The binder covers a patch of Ferrous iron transport protein A from Pseudomonadota where a helix, several strands and their connecting loops meet. Nonpolar side chains sit there beside an asparagine and several arginines and lysines.

Target sequence: MQLRDMKPGQRGVVKGFLPGNTEYRKKLFSLGVLPNTRFEVTRVAPLGDPVEIKLRGSFISVRKAEIEIIDVRPL

Starting antibody Fv: VH: EVQLVQSGAEVKKPGSSVKVSCKASGYTFTSYNLHWVRQAPGQGLEWIGEIIPYYEVTNYNQKFKDRATLTVDKSTSTAYMELSSLRSEDTAVYYCARILSGDDGDNSFAIWGQGTLVTVSS VL: DIQMTQSPSSVSASVGDRVTITCKASQGISDDLAWYQQKPGKSPKLLIYADSNLQSGVPSRFSDSGSGTDFTLTISSLQPEDFATYFCQQYYDDPLTFGGGTKVEIK

A model of the two together, with the target as the first chain:
Amino acid sequence: MQLRDMKPGQRGVVKGFLPGNTEYRKKLFSLGVLPNTRFEVTRVAPLGDPVEIKLRGSFISVRKAEIEIIDVRPL
Amino acid sequence: EVQLVQSGAEVKKPGSSVKVSCKASGYTFTSYNLHWVRQAPGQGLEWIGEIIPYYEVTNYNQKFKDRATLTVDKSTSTAYMELSSLRSEDTAVYYCARILSGDDGDNSFAIWGQGTLVTVSS
Amino acid sequence: DIQMTQSPSSVSASVGDRVTITCKASQGISDDLAWYQQKPGKSPKLLIYADSNLQSGVPSRFSDSGSGTDFTLTISSLQPEDFATYFCQQYYDDPLTFGGGTKVEIK
């Protein structure tokens, strides 16, 4: 599922990434968005973009293109 | 059946490097993150970092990031930890450890290697 | 860094005793806590993960309670094989950190 479908306060896990977008994946890795990493949604903007998450002690703002390649699962 | 088997004990001089291996068996190597942890004599456990074998991407404890290098060889299901510029305070047992689950984000360590004693002395 | 403070540092106890070990996090860690048992010369062994889940093969005399910052490992009736050192670990924030350990000894 996508981050925009989650609500503030919900925890989830990064399952992986959709194929074919290596540039966005590399950016996400550099921010600490790694497979099998737990996170908390802190804010979802109107229309679901951007989404702010807390992940391993960092706050990260994720935009539409990045939201679309991250596969997540709610906890 | 699920095992992590580490290389043998090493004695090193200050300023040198050590490379410890960790061979995995009994599970799909690329499905689980691997972590490295050390324990100095009579002390607690200290996290060094992790590697995600599928992507070969690493995440380091900031304390070690300039001296530690984590790598994998997928063809042999083997992970490596290299620590450079060794000092006497690096004397410890070094462990590789596999996370409990490949799909729920639980970074507790369910499977441990037997440990590798690295002794740094002049 | 999240500091994990264990107490007591050691416990002298007899077989059959209830033993309680506490672990305090310097900030909230949700339920992202594990407990390990370590015997001399051996690797740590996972007992409990995600606050209250027993690892497979761990006896039911081991339990955990708490959340947020204050966590307690309880051994309801100490057995001879339980004399070991116990560590808590948080995996909420980087770097992953461990408590200093609690040694459980024969009285």
């Amino acid at each position: 599922m996508q981050l925009r479908d989650m609500k503030p306060g919900q925890r989830g896990v990064v399952k992986g990434f959709l194929p074919g977008n290596t540039e966005y994946r590399k950016k996400l890795f550099s921010l600490g968005v790694l497979p099998n990493t737990r996170f908390e949604v802190t804010r979802v903007a109107p229309l679901g973009d951007p989404v702010e998450i807390k992940l391993r002690g960092s706050f990260i703002s994720v935009r539409k293109a990045e939201i679309e390649i991250i596969d997540v699962r709610p906890l | 059946e699920v095992q992590l088997v580490q290389s043998g004990a090493e004695v090193k001089k200050p300023g040198s490097s050590v490379k410890v291996s960790c061979k995995a068996s009994g599970y799909t190597f690329t499905s689980y993150n691997l972590h490295w942890v050390r324990q100095a004599p009579g002390q607690g456990l200290e996290w060094i970092g992790e590697i995600i074998p599928y992507y070969e991407v690493t995440n380091y404890n900031q304390k070690f990031k300039d001296r530690a290098t984590l790598t994998v060889d997928k063809s042999t299901s083997t992970a490596y930890m290299e620590l450079s510029s060794l000092r006497s305070e690096d004397t410890a047992v070094y462990y590789c450890a596999r996370i409990l689950s490949g799909d729920d984000g639980d970074n507790s360590f369910a499977i441990w290697g037997q440990g590798t004693l690295v002794t740094v002395s002049s | 860094d999240i500091q994990m403070t264990q107490s007591p540092s050691s416990v002298s106890a007899s077989v059959g005793d209830r033993v309680t070990i506490t672990c305090k996090a310097s900030q909230g860690i949700s339920d992202d806590l594990a407990w390990y048992q370590q015997k001399p010369g051996k690797s740590p062994k996972l007992l409990i993960y995600a606050d209250s889940n027993l690892q497979s093969g761990v006896p039911s005399r081991f339990s955990d309670s708490g959340s947020g910052t204050d966590f307690t490992l309880t051994i309801s009736s100490l057995q001879p094989e339980d004399f070991a050192t116990y560590f808590c670990q948080q995996y909420y924030d980087d770097p992953l950190t461990f408590g200093g350990g609690t040694k459980v000894e024969i009285k």

All structures and effects on binding here are computational judgments drawn from a model of the interface, not measurements. Binder residues are marked HC (heavy chain) or LC (light chain) and numbered sequentially along each chain; unmarked residues are the target's. Each mutant is built on and compared with the template, the best design so far.

## HC position 52

Q: What does HC I52V do in CDR-H2?

A: Predicted affinity is higher, and this mutant becomes the template. HC Ile52 rests against Leu34, while the shorter valine meets Pro35 as well. HC Asn33 gains a hydrogen bond to the Pro35 backbone, although CDR-H3 backbone bonds to Asn36 disappear. Less bulk may let this nonpolar target loop settle closer.

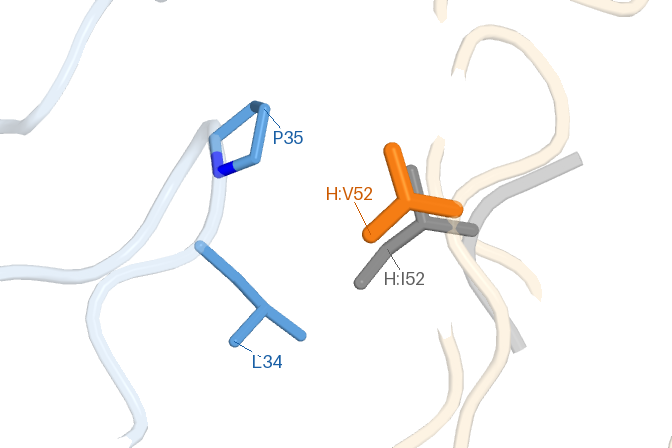
HC I52V beside Leu34 and Pro35, with the old side chain gray, the new one orange and target residues blue. In every panel, a dashed line is a polar contact in that particular model; the discussion ignores those that don't recur across predictions.

## LC position 32

Q: Does lengthening an acid in CDR-L1 with LC D32E matter?

A: Predicted affinity is about the same, so the template stays. Either acid forms salt bridges with Arg11 and Arg38. CDR-H3 regains backbone bonds to Asn36, while LC Ser30 loses its bond to Arg11.

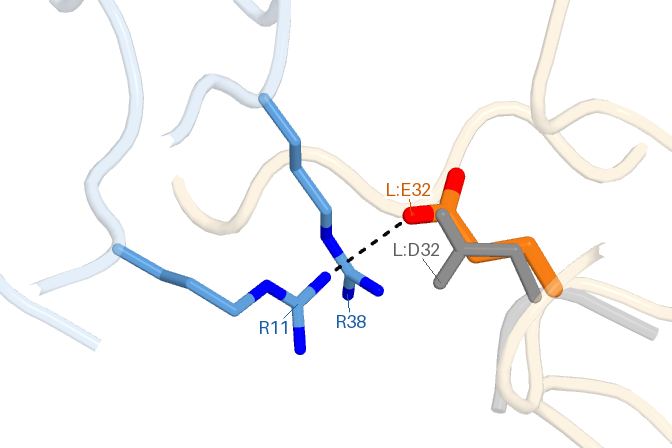
LC D32E with Arg11 and Arg38.

## HC position 103

Q: How does HC D103H fare in CDR-H3?

A: It ties with the template in silico and is set aside. Histidine keeps the backbone hydrogen bond to Arg73 and loses that to Lys15. Contact through the backbone may explain the tolerance for another side chain.

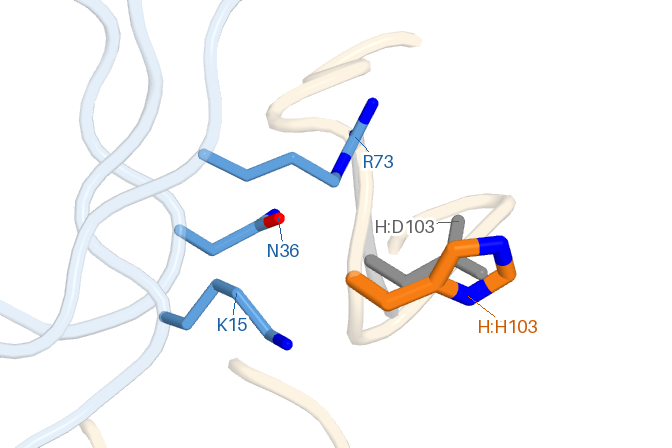
HC D103H with Lys15, Asn36 and Arg73.

## A tyrosine and two acids

Q: What follows from HC Y55F/D106S with LC D93E?

A: Predicted affinity is far lower, and the template stands. HC Phe55 still lies against Phe17, Arg25, Phe29 and Pro35, but lacks the hydroxyl to bond with the Phe17 backbone. HC Ser106 gives up the Arg38 salt bridge, and LC Glu93 loses the bond to the Gly57 backbone. No single swap can be blamed.

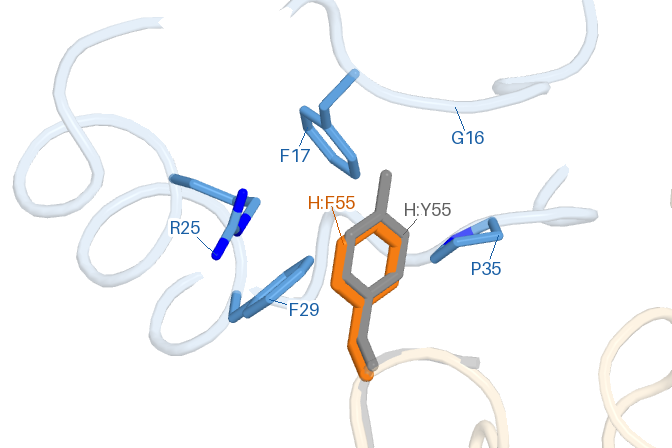
HC Y55F among Gly16, Phe17, Arg25, Phe29 and Pro35.

## HC position 50

Q: What happens when HC E50I removes a charge from CDR-H2?

A: The swap is computed to be neutral and is not kept. The salt bridge to Arg56 goes, and isoleucine only grazes Leu34 and Arg56. CDR-H3 backbone bonds to Asn36 return, perhaps compensating.

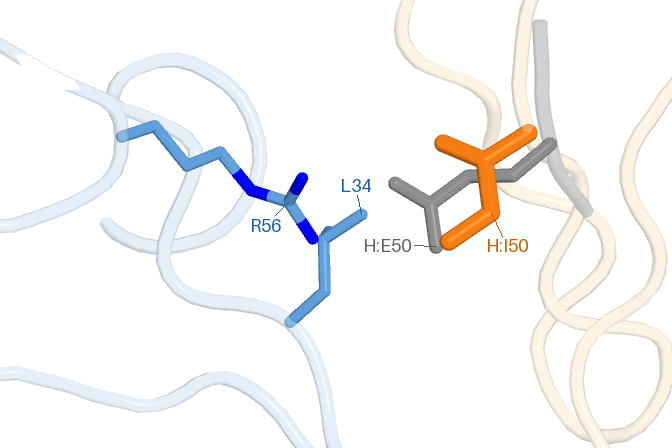
HC I50 replacing glutamate (E50I), with Leu34 and Arg56.

## A ring at HC position 50

Q: And HC E50Y?

A: This mutant underperforms in silico and is dropped. Tyrosine contacts Leu34 and trades the Arg56 salt bridge for a hydrogen bond, while CDR-L3 loses contacts with Lys54 and Gly57. Since isoleucine is tolerated, the ring's bulk is a likelier cause than the missing charge.

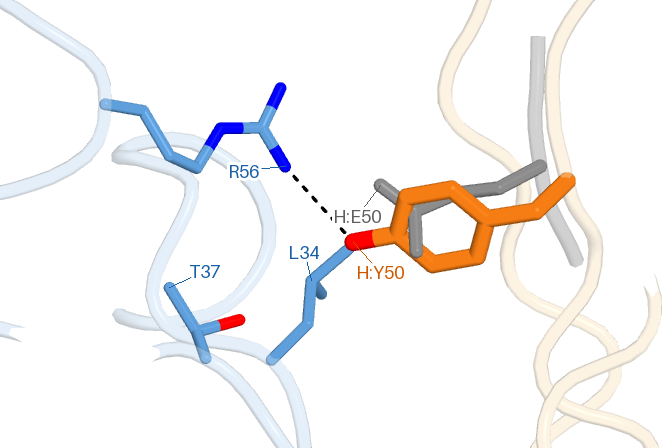
HC E50Y with Leu34, Thr37 and Arg56.

## CDR-H1 and CDR-L3

Q: How does HC N33Y combine with LC Y92D/D93S?

A: The set is computed to be strongly unfavorable, leaving the template in place. HC Tyr33 keeps the bond to the Pro35 backbone, leans on Leu34 and Pro35, and bonds to Thr37 instead of Asn36. The LC swaps lose hydrogen bonds to Lys54 and the Gly57 backbone. A looser CDR-L3 may contribute, but the effects cannot be separated.

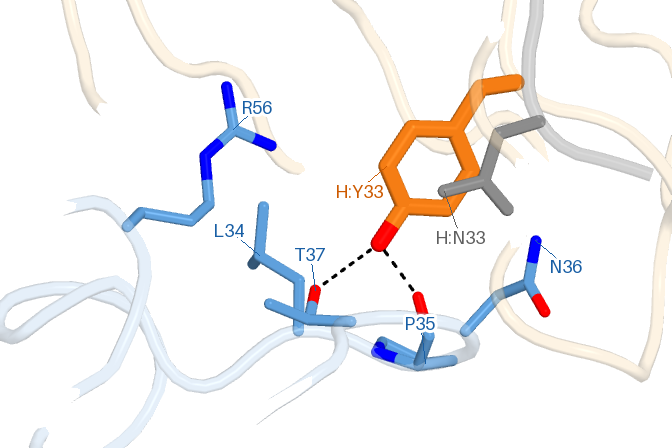
HC N33Y with Leu34, Pro35, Asn36, Thr37 and Arg56.

## Tyrosine at HC position 103

Q: What does HC D103Y change?

A: Predicted affinity hardly moves, and the template is retained. Tyrosine lies against Pro35 and Asn36, and its backbone bonds to Lys15 and Asn36 rather than Lys15 and Arg73. LC Tyr92 loses its bond to Lys54, so gains and losses may cancel.

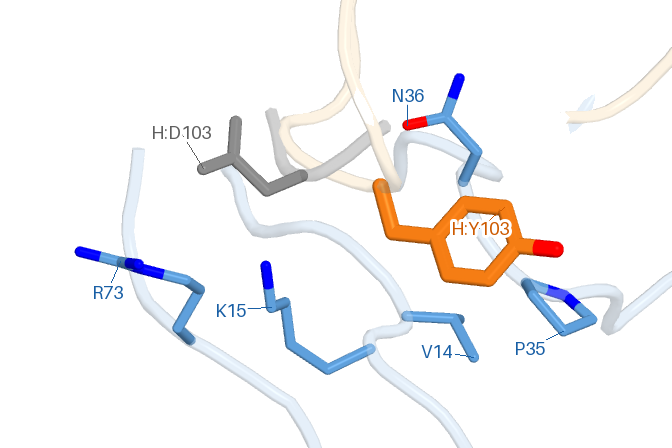
HC D103Y with Val14, Lys15, Pro35, Asn36 and Arg73.

## CDR-H3 and CDR-L3

Q: What about HC G102P/N107H with LC D93S?

A: The mutant outperforms the template in silico and replaces it. HC His107 keeps asparagine's hydrogen bond to the Asn36 backbone and adds a bond to Arg56. HC Pro102, like glycine, only brushes Asn36, but may stiffen the loop. LC Ser93 loses the bond to Gly57 and largely withdraws from Arg56. The credit belongs to the set.

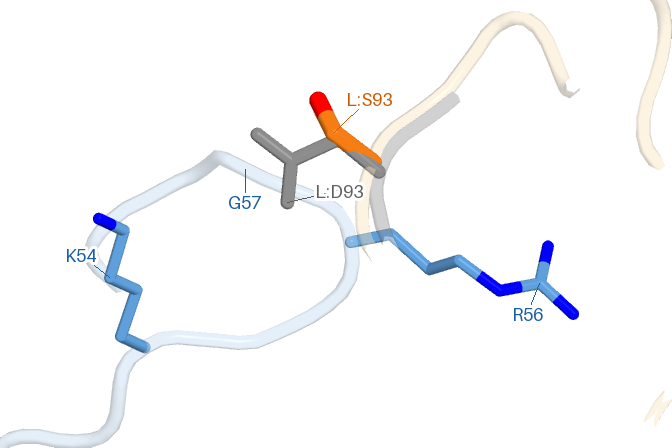
LC D93S with Lys54, Arg56 and Gly57.

## LC position 32 again

Q: How does LC D32E behave on this template?

A: Here it is computed to be favorable and joins the template. Glutamate gives up the Arg11 salt bridge but lies along Arg38 while still pairing with its charge. HC Asn33 bonds to Asn36 and HC Tyr55 to the Phe17 backbone, as CDR-H3 backbone bonds to Asn36 go. Given the earlier tie, the longer acid's value seems to depend on the surrounding loops.

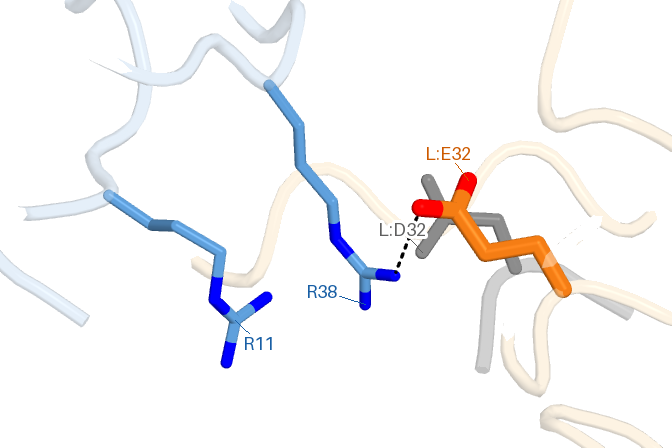
LC D32E beside Arg11 and Arg38.

## CDR-H2 and CDR-L3

Q: What is the effect of HC E50R/T58A with LC S93N?

A: Predicted affinity is much lower, so none is kept. HC Arg50 puts a positive charge beside Arg56, where glutamate makes a salt bridge, and HC Ala58 loses a faint touch on Leu34. LC Asn93 gains bonds to Lys54 and the Gly57 backbone. Repulsion is a plausible cause, though it is not tested alone.

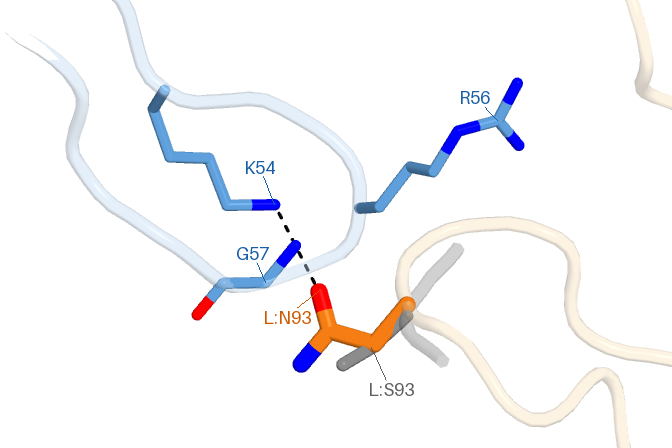
LC S93N with Lys54, Arg56 and Gly57.

## HC position 106

Q: How does the nonpolar swap HC D106I compare?

A: It comes out level in silico, and the template keeps aspartate. Isoleucine loses the Arg38 salt bridge, and HC Gly105 and LC Glu32 also shed contacts with that arginine. The contacts do not explain why this costs so little.

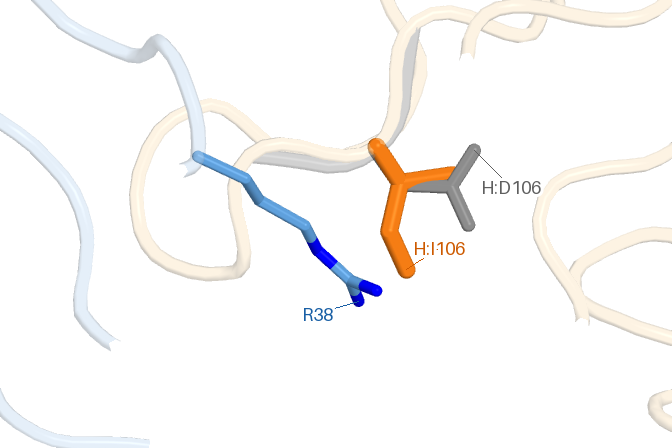
HC D106I beside Arg38.

## HC position 107

Q: What does HC H107I do?

A: It lowers predicted affinity and is not carried forward. Isoleucine touches Arg56, but its side chain cannot make histidine's hydrogen bonds to Arg56 and the Asn36 backbone. HC Asn33 also loses its bond to Asn36. This spot appears to prefer a polar side chain.

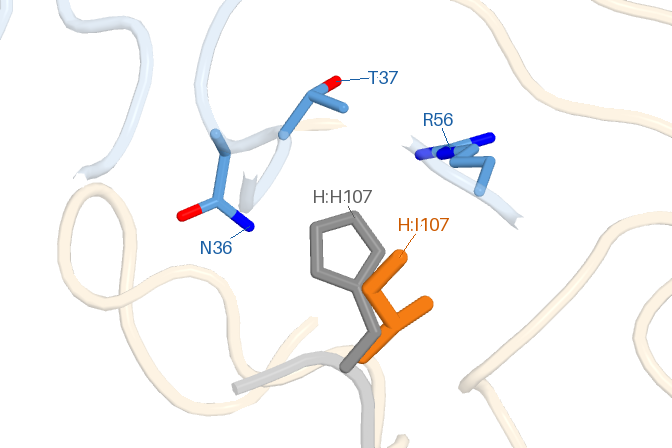
HC H107I with Asn36, Thr37 and Arg56.

## Glycines in CDR-H3

Q: Where does HC P102G/G105Y with LC S93D land?

A: It underperforms by a wide margin in silico, and the template holds. HC Tyr105 reaches Leu75 but loses glycine's backbone bond to Arg38, which HC Asp104 and HC Asp106 also release. HC Gly102 no longer rests on Asn36, and LC Asp93 only skims Lys54 and Gly57. Tyrosine may displace the loop, though the two reversions could also contribute.

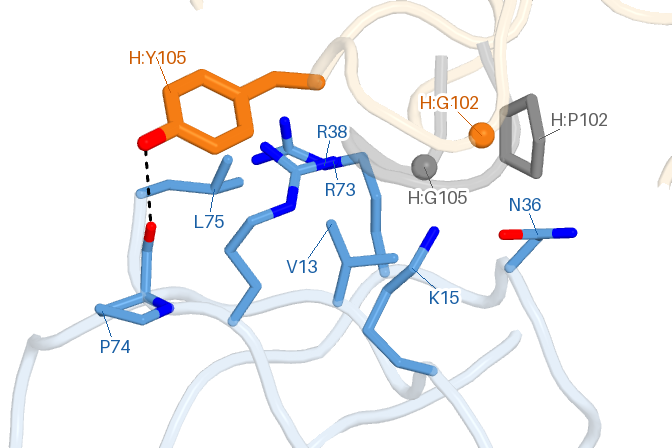
HC P102G/G105Y near Lys15, Asn36, Arg38, Arg73 and Leu75, with the old binder laid onto the new pose.

## CDR-H3 and CDR-L1

Q: What comes of HC D106V/H107Q with LC S30N?

A: The combination is computed to be unfavorable and is discarded. HC Val106 exchanges the Arg38 salt bridge for a backbone bond to Asn36. HC Gln107 holds the Asn36 backbone but loses Arg56, and LC Asn30 gains only a glancing contact with Arg11. Since HC D106I is tolerated, losing histidine is a reasonable, unproven suspect.

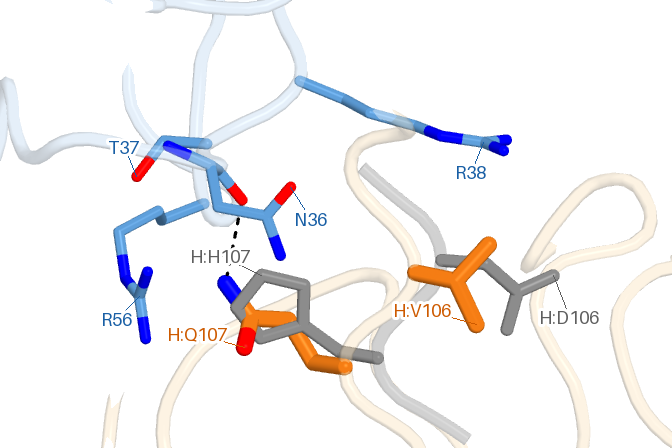
HC D106V/H107Q with Asn36, Thr37, Arg38 and Arg56.

## The resulting design

The best design carries HC I52V/G102P/N107H and LC D32E/D93S. Its predicted affinity is far higher than the start's, and its interface is modelled with confidence.

Final sequence: VH: EVQLVQSGAEVKKPGSSVKVSCKASGYTFTSYNLHWVRQAPGQGLEWIGEIVPYYEVTNYNQKFKDRATLTVDKSTSTAYMELSSLRSEDTAVYYCARILSPDDGDHSFAIWGQGTLVTVSS VL: DIQMTQSPSSVSASVGDRVTITCKASQGISDELAWYQQKPGKSPKLLIYADSNLQSGVPSRFSDSGSGTDFTLTISSLQPEDFATYFCQQYYSDPLTFGGGTKVEIK

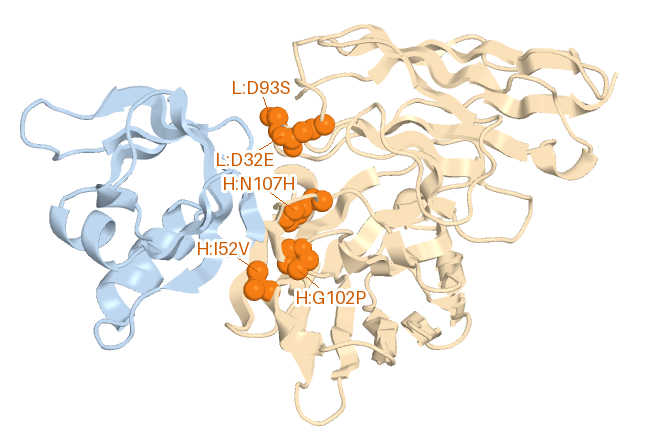
The final complex, with the target pale blue, the binder pale orange and side chains that differ from the start as orange spheres.

## What this target wants

Over Phe29, Leu34 and Pro35, the predictions favor compact nonpolar side chains, HC Val52 and HC Val57, alongside HC Tyr55, whose hydroxyl reaches the Phe17 backbone. Around Asn36 they favor hydrogen-bonding partners, HC Asn33 and HC His107. Arg38 is met by LC Glu32 and the CDR-H3 backbone around HC Gly105, and Arg56 by HC His107, HC Glu50 and LC Asp94. Single swaps support the choices at HC 52, HC 107 and LC 32 most directly.

Not every acid is essential: HC 50, 103 and 106 each accept a replacement with little predicted change. The predictions argue against tyrosine at HC 50 and isoleucine at HC 107. Less certainly, because the evidence comes from combined swaps, they disfavor a positive charge facing Arg56, bulk at HC 105, and removing several polar contacts at once.